Student: The target is the bacterial UPF0235 protein MAA8898_03561: MTLPDLSDLATPGTTFDVRVTPKAARNEIRRDATGLRVSVTTVPEGGKATAAVIKLLAKAIGVPKSRIDLVRGETSRDKVFRITD

The starting nanobody, numbered sequentially, is: QVQLQESGGGLVQAGGSLRLSCAAAGRIPSNYSMGWFRQAPGKEREFVGTMYLPSDYTYYADSVKGRFIISRDNAKNTVYLQMNSLKPEDTAVYYCAALSGLHISESYAEYWGQGTQVTVSS

This is the structural model for those sequences.
Amino acid sequence: MTLPDLSDLATPGTTFDVRVTPKAARNEIRRDATGLRVSVTTVPEGGKATAAVIKLLAKAIGVPKSRIDLVRGETSRDKVFRITD
Amino acid sequence: QVQLQESGGGLVQAGGSLRLSCAAAGRIPSNYSMGWFRQAPGKEREFVGTMYLPSDYTYYADSVKGRFIISRDNAKNTVYLQMNSLKPEDTAVYYCAALSGLHISESYAEYWGQGTQVTVSS
């Protein structure tokens, strides 16, 4: 699995939008002309999809999972994350 | 304090092109985005496109994808919106904004320009 280089988001305090697709055929991140999109095979219920998204983002950004907070969109496909100290 | 000023609006026939400029006075923080929004008469202001400054990555609303291109000139501290294949539905006041982070929602906009009118005749 090849993830895009998202290290440009790594600065502490940076917030960014993500469009999430749960129950996808594969885990992937796409960065294209319509935005930053994350697909996860995980179901959306119980926060499981969000946890899977954070795992992929952590790898692509190059930060530990503990430095990525969900700040908006807990129950929405349109989420906002923040990189913490 | 950052001040933003748009220019380049005007009247253009459908199918034509127009380039808007957004000149920034003052320093925009490096982890910000420069975005374009528009408001047609009687409608809510809507997202058009944004450029994330650290990497020049750009995102666009579905309605303009493939027709509009955001670029910048760092020497002039200016961001551009190249609008191609214009349609009457693109008629609006266009605003540039500086957003904290990589966002498409205007709720993250900290600085706004005054707006420039674009009118596309059929």
């Amino acid at each position: 699995m090849t993830l895009p280089d998202l290290s440009d988001l790594a600065t502490p305090g940076t917030t960014f939008d993500v469009r999430v697709t749960p129950k996808a055929a594969r885990n992937e991140i796409r960065r294209d002309a319509t935005g930053l999109r994350v697909s996860v095979t995980t179901v959306p219920e119980g926060g499981k999809a969000t946890a899977a998204v954070i795992k992929l983002l952590a790898k692509a950004i190059g930060v530990p999972k503990s430095r990525i907070d969900l700040v908006r969109g807990e129950t929405s496909r349109d989420k906002v994350f923040r990189i913490t100290d | 304090q950052v001040q933003l000023q748009e220019s380049g609006g005007g009247l253009v026939q459908a199918g034509g092109s127009l380039r808007l400029s957004c000149a920034a006075a003052g320093r925009i923080p490096s982890n910000y985005s420069m975005g374009w929004f528009r408001q047609a008469p009687g409608k809510e202001r809507e997202f058009v496109g944004t450029m994330y400054l650290p990497s020049d990555y750009t995102y666009y609303a579905d309605s303009v994808k493939g027709r509009f291109i955001i670029s910048r000139d760092n020497a002039k501290n200016t961001v551009y919106l190249q609008m191609n294949s214009l349609k009457p539905e693109d008629t609006a006041v266009y605003y540039c904004a500086a957003l904290s982070g990589l966002h498409i929602s205007e709720s993250y906009a900290e600085y706004w320009g005054q707006g420039t009118q674009v009118t596309v005749s059929s």

Tutor: All structures and outcomes here are model predictions, so experiments might show something different.

Student: In the binder's CDR2, Tyr52 touches target Asp8 and Leu9, hydrogen-bonding to Asp8's backbone. Tyr57 lies against target Arg31, and Tyr59 against Asp32, Thr34 and Gly35. Does Y52F+Y57R+Y59F improve binding?

Tutor: No, it is a predicted regression, with no reliable binding pose. Placing arginine beside target Arg31 may cause repulsion, but the edits cannot be judged separately.

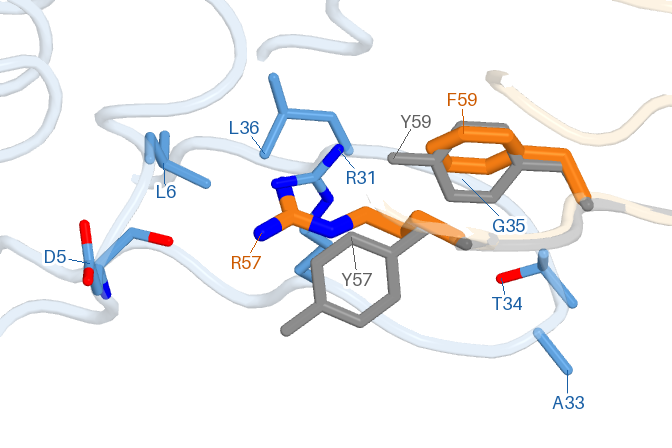
Y59F and Y57R overlaid on the earlier pose near target Arg31 and Thr34, with old side chains gray, new ones orange and target residues blue. Each close-up shows one of several predicted models, with close polar atoms joined by dashes; the text follows the consensus of the predictions, so the two can differ.

Student: Ser100 in CDR3 hydrogen-bonds through its backbone to target Thr15. Does S100E bind more firmly than the incumbent, our best design so far?

Tutor: No, about as firmly in the model. The bond survives, plausibly because it needs no particular side chain. Binder Asn31 loses its bond to target Thr14, and binder Leu102 its contact with Phe16, at no evident cost.

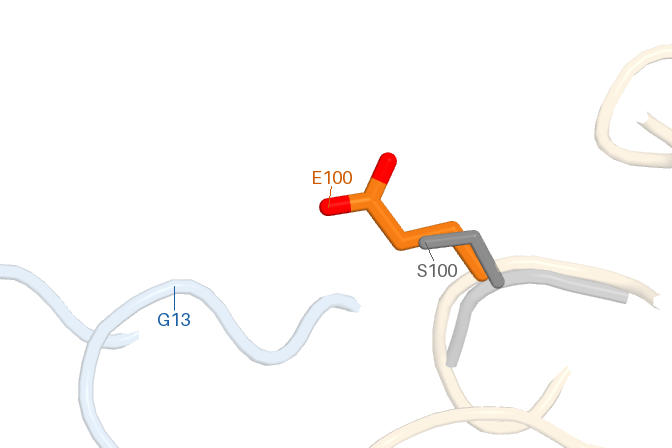
S100E with target Gly13.

Student: Besides Tyr52's hold on target Asp8 and Leu9, CDR3's His103 lies along target Thr15, Phe16 and Asp17, bonding to Thr15 and Asp17, while Ser105 grazes Asp17. Does Y52A+H103Y+S105T make the binder less effective?

Tutor: Yes, it is predicted to be less effective, and no dependable pose emerges. Two well-connected side chains change at once, and either loss could matter.

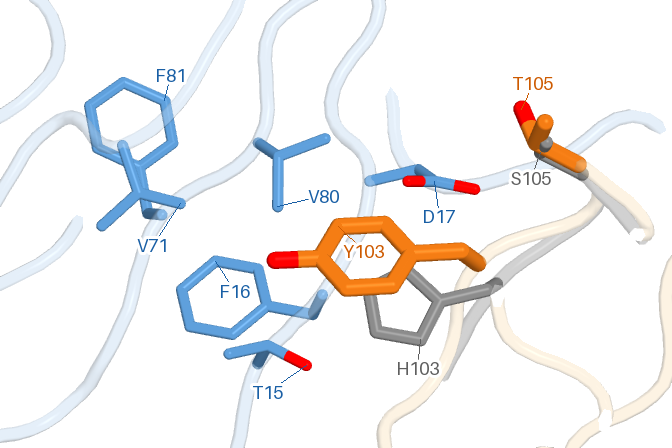
H103Y and S105T overlaid on the earlier pose near target Thr15, Phe16 and Asp17.

Student: In CDR3, Leu102 touches target Leu9 and Phe16 and pairs backbones with Thr15 and Asp17. Ile104's backbone bonds to target Asp17, and Ser107 brushes Arg72. Is L102F+I104R+S107E better or worse?

Tutor: Far better, by prediction, and it becomes the incumbent. Those backbone bonds persist, Arg104 adds a hydrogen bond to target Thr34's backbone, and Glu107 forms a salt bridge with target Arg72. Phe102 lacks leucine's packing, and Ser100's bond disappears. The longer, charged side chains probably help by reaching new partners, though no edit is isolated.

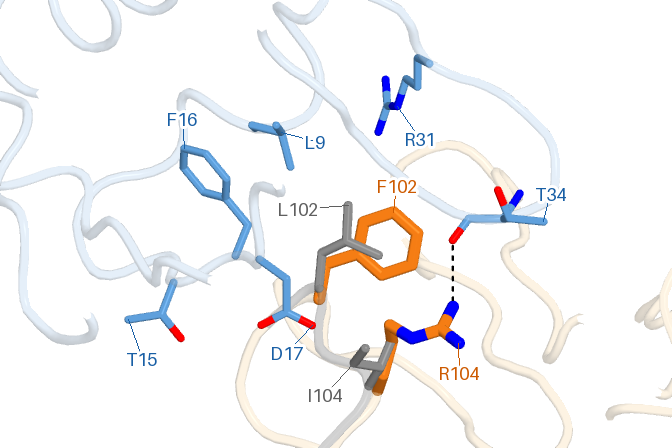
L102F and I104R near target Leu9, Phe16, Asp17 and Thr34.

Student: Binder Ser100 now only skims target Thr15. Is S100G an improvement?

Tutor: No, the model shows a regression. Gly100 restores the backbone bond to target Thr15 and Phe102 gains contact with Phe16, but binder Tyr57 loses a bond to target Arg31's backbone. The contacts don't clearly explain this; glycine may loosen the loop.

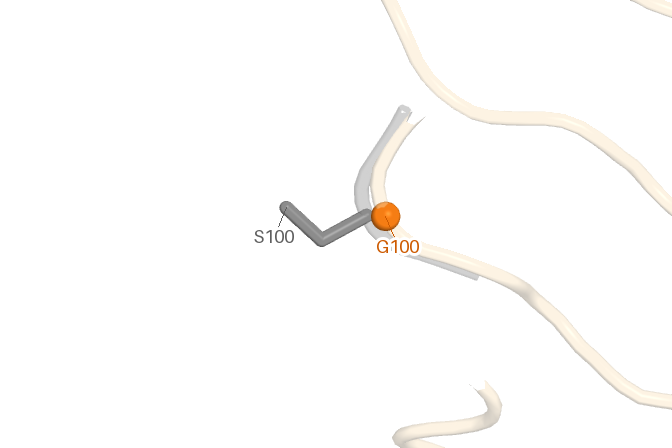
S100G, with no target residue close enough to draw.

Student: Binder Tyr52 holds target Asp8 and Leu9, Phe102 pairs backbones with Thr15 and Asp17, and His103 bonds to both. Does Y52E+F102K+H103K bind more firmly?

Tutor: No, far less firmly in the prediction, with no trustworthy pose. Three rings give way to flexible, charged chains. Glutamate beside target Asp8 and lysine near hydrophobic Leu9 are both plausible liabilities.

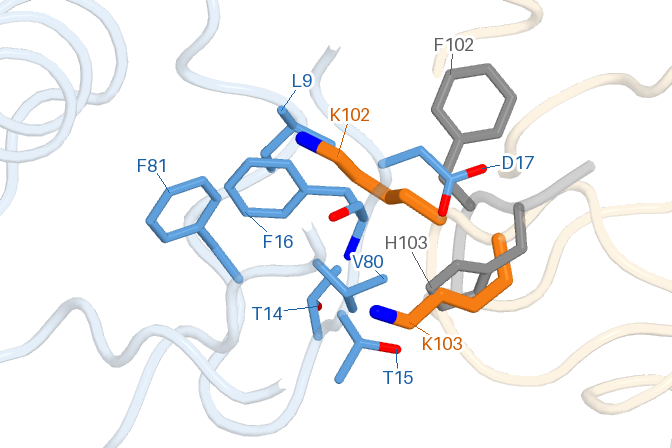
H103K and F102K overlaid on the earlier pose near target Leu9, Thr15, Phe16 and Asp17.

Student: Does H103Y alone, replacing the ring that bonds to target Thr15 and Asp17, make the binder less effective?

Tutor: Yes, much less: the model cannot place it convincingly. Histidine's compact ring can both donate and accept hydrogen bonds, and bulkier tyrosine probably cannot match that geometry. This may also account for the earlier variant containing H103Y.

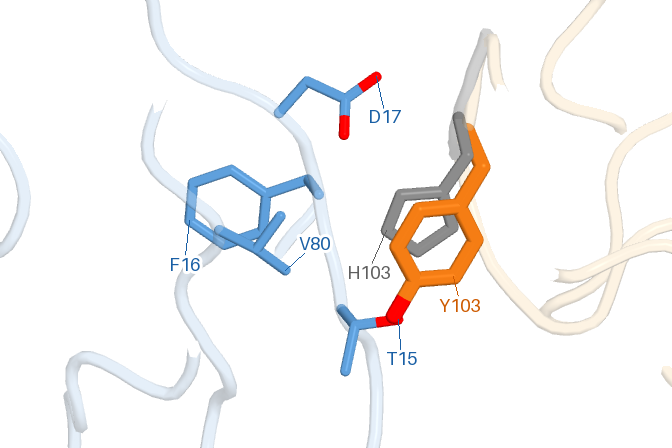
H103Y overlaid on the earlier pose near target Thr15, Phe16 and Asp17.

Student: Pro54 in CDR2 makes only glancing contact with target Asp8. Does P54K leave binding better or worse?

Tutor: Better, as computed, so it is carried forward. Lys54 rests against target Asp8, although binder His103 loses its bond to Thr15's backbone. A positive charge near the aspartate likely helps, even without a modelled salt bridge.

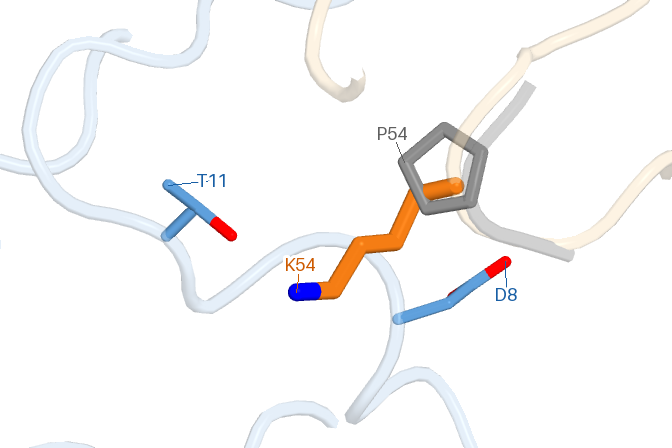
P54K with target Asp8 and Thr11.

Student: Its neighbor Ser55 touches target Asp8 and hydrogen-bonds to it. Does S55T represent an improvement?

Tutor: No, a large predicted regression. Thr55 still touches target Asp8, but the bond is gone. Threonine also has a hydroxyl, so its extra methyl presumably forces that group out of position.

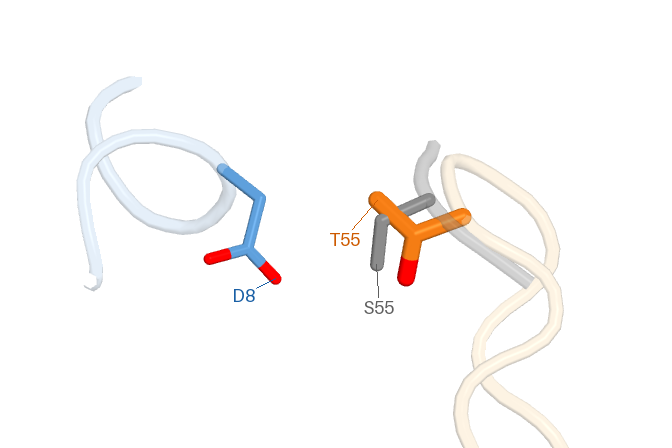
S55T with target Asp8.

Student: Binder Tyr59 covers target Thr34 and Gly35. Does Y59G hold the target more firmly than the incumbent?

Tutor: No, less firmly, the model suggests. Gly59 hardly reaches that loop. Binder Tyr57 trades its bond to target Arg31's backbone for bonds to the backbones of Asp32 and Gly35, which apparently cannot make up for the missing ring.

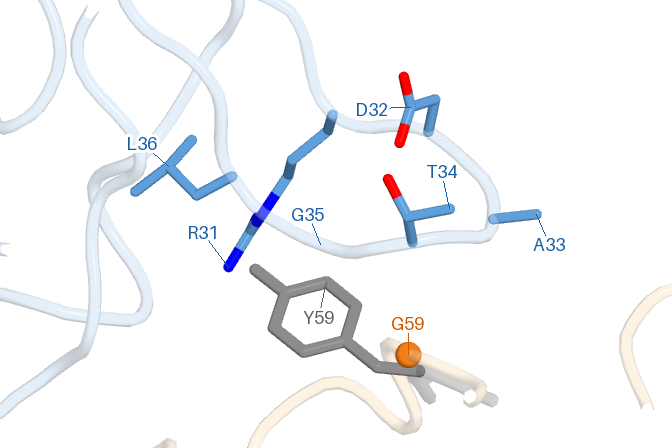
Y59G near target Asp32, Ala33, Thr34 and Gly35.

Student: Binder Tyr52 now touches target Asp8, Leu9 and Thr14, still bonding to Asp8's backbone. Does Y52G render the binder less effective?

Tutor: Yes, it is expected to be less effective. Gly52 makes no lasting contact, and binder Tyr57 loses its bond to target Arg31. Binder Phe102 gains contact with Leu9 and His103 regains its bond to Thr15's backbone, but these seemingly don't replace the ring.

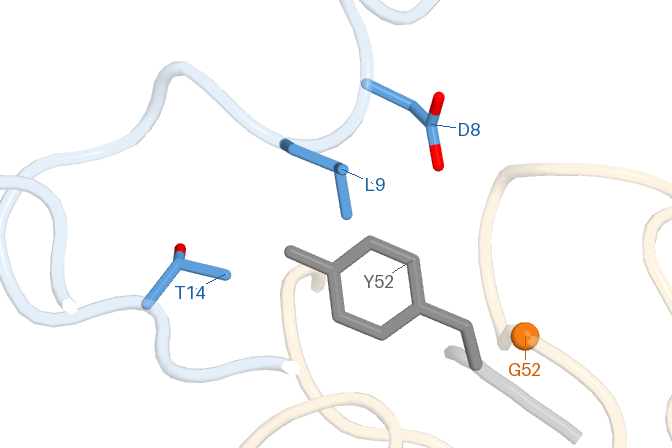
Y52G with target Asp8, Leu9 and Thr14.

Student: And Y52S, swapping that same tyrosine for a small hydroxyl: better or worse?

Tutor: Far worse in the model. Ser52 just grazes target Asp8, though His103 again recovers its bond. A hydroxyl alone appears insufficient. The contacts don't explain why serine fares worse than glycine.

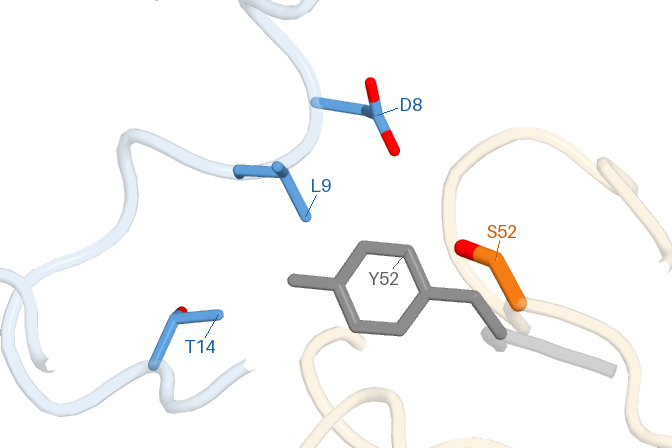
Y52S with target Asp8, Leu9 and Thr14.

Student: Tyr108 in CDR3 lightly touches target Arg72 and Val80. Does Y108F improve binding?

Tutor: No, predicted binding is neither better nor worse, so Tyr108 stays. Phe108 settles against target Val80, but the hydroxyl seems to matter little at this edge.

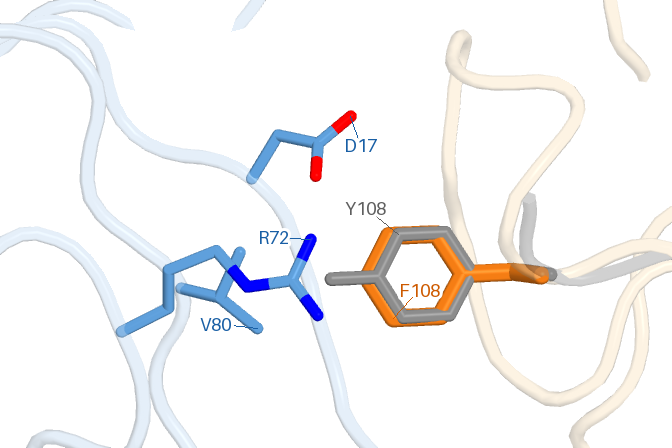
Y108F with target Asp17, Arg72 and Val80.

Student: What about Y52F alone, removing the hydroxyl from the ring against target Asp8, Leu9 and Thr14? Does it bind more firmly?

Tutor: Yes, more firmly by prediction, and it becomes the incumbent. Phe52 loses the hydrogen bond but keeps those contacts, while binder Tyr57 gains contact with target Asp32, and Phe102 with Leu9. Taken with the glycine and serine variants, this suggests the ring is what counts. It also casts suspicion on the other edits in the first variant, although the background differs.

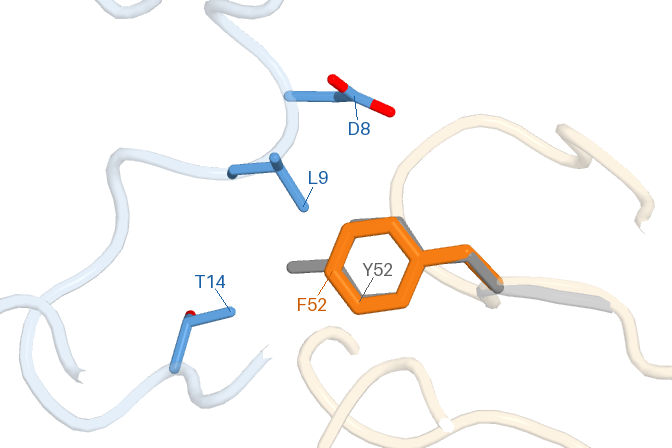
Y52F with target Asp8, Leu9 and Thr14.

Student: Binder Lys54 touches target Asp8, Phe102 touches Leu9 and pairs backbones with Thr15 and Asp17, and Tyr108 brushes Arg72 and Val80. Is K54P+F102V+Y108E less effective?

Tutor: Yes, far less in the prediction, with no credible pose. It undoes the helpful lysine, shortens a side chain facing target Leu9 and puts a charge near hydrophobic Val80. Any of these could contribute.

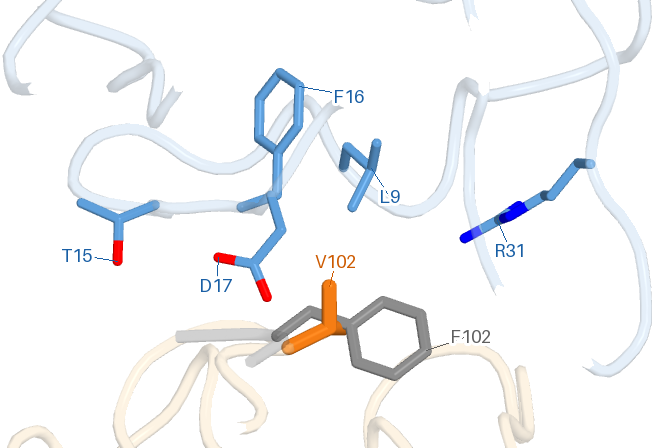
F102V overlaid on the earlier pose near target Leu9, Thr15, Phe16 and Asp17.

Student: Binder Phe52 lies against target Asp8, Leu9 and Thr14, Ser55 bonds to Asp8, and Tyr108 skims Arg72 and Val80. Does F52Y+S55H+Y108I bind better or worse?

Tutor: Far worse, as computed, again without a reliable pose. Earlier designs bind with Tyr52 in the model, so that reversal seems an insufficient explanation. His55 is a suspect, since even threonine is poorly tolerated there, but it isn't isolated.

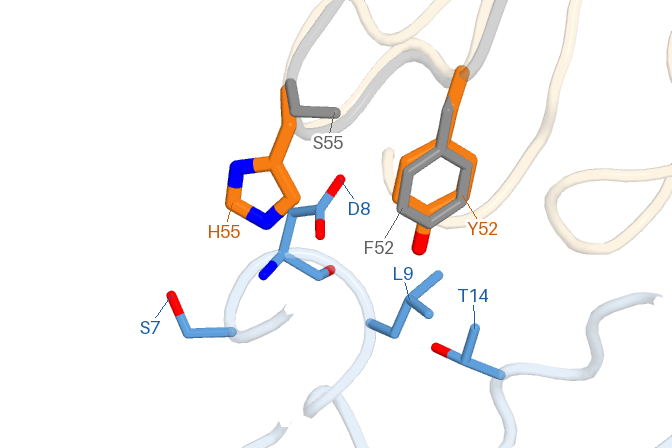
F52Y and S55H overlaid on the earlier pose near target Asp8, Leu9 and Thr14.

Student: Which design is best overall?

Tutor: The one carrying Y52F+P54K+L102F+I104R+S107E, which has a confidently modelled interface and is predicted to bind far better than the start: QVQLQESGGGLVQAGGSLRLSCAAAGRIPSNYSMGWFRQAPGKEREFVGTMFLKSDYTYYADSVKGRFIISRDNAKNTVYLQMNSLKPEDTAVYYCAALSGFHRSEEYAEYWGQGTQVTVSS

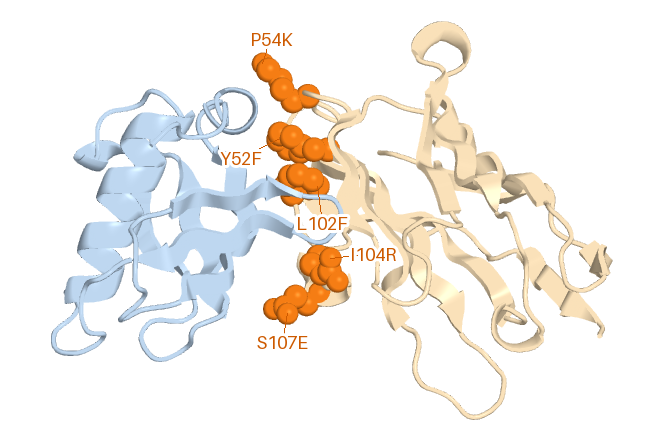
The final complex, with the target pale blue, the binder pale orange and side chains that differ from the start as orange spheres.

Student: What does this target want from a binder?

Tutor: Around target Asp8, Leu9 and Thr14, the predictions favor a nonpolar aromatic ring at binder position 52, lysine at 54 and serine's small hydroxyl at 55.

Along the target strand from Thr15 to Asp17, they favor CDR3 backbone hydrogen bonds with histidine at 103. Phe102, Arg104 and Glu107 are favored as a set, reaching target Leu9, Thr34 and Arg72 respectively.

At the target's turn from Arg31 to Gly35, the best model keeps binder Tyr57 and Tyr59, supported by framework Tyr60, which pairs backbones with target Ala33, and framework Lys65, which touches Ala33 and Thr34.

The predictions disfavor small residues at binder position 52, glycine at 59 or 100, and the larger replacements tried at 55 and 103. Glutamate at 100 and phenylalanine at 108 look tolerated but bring no gain.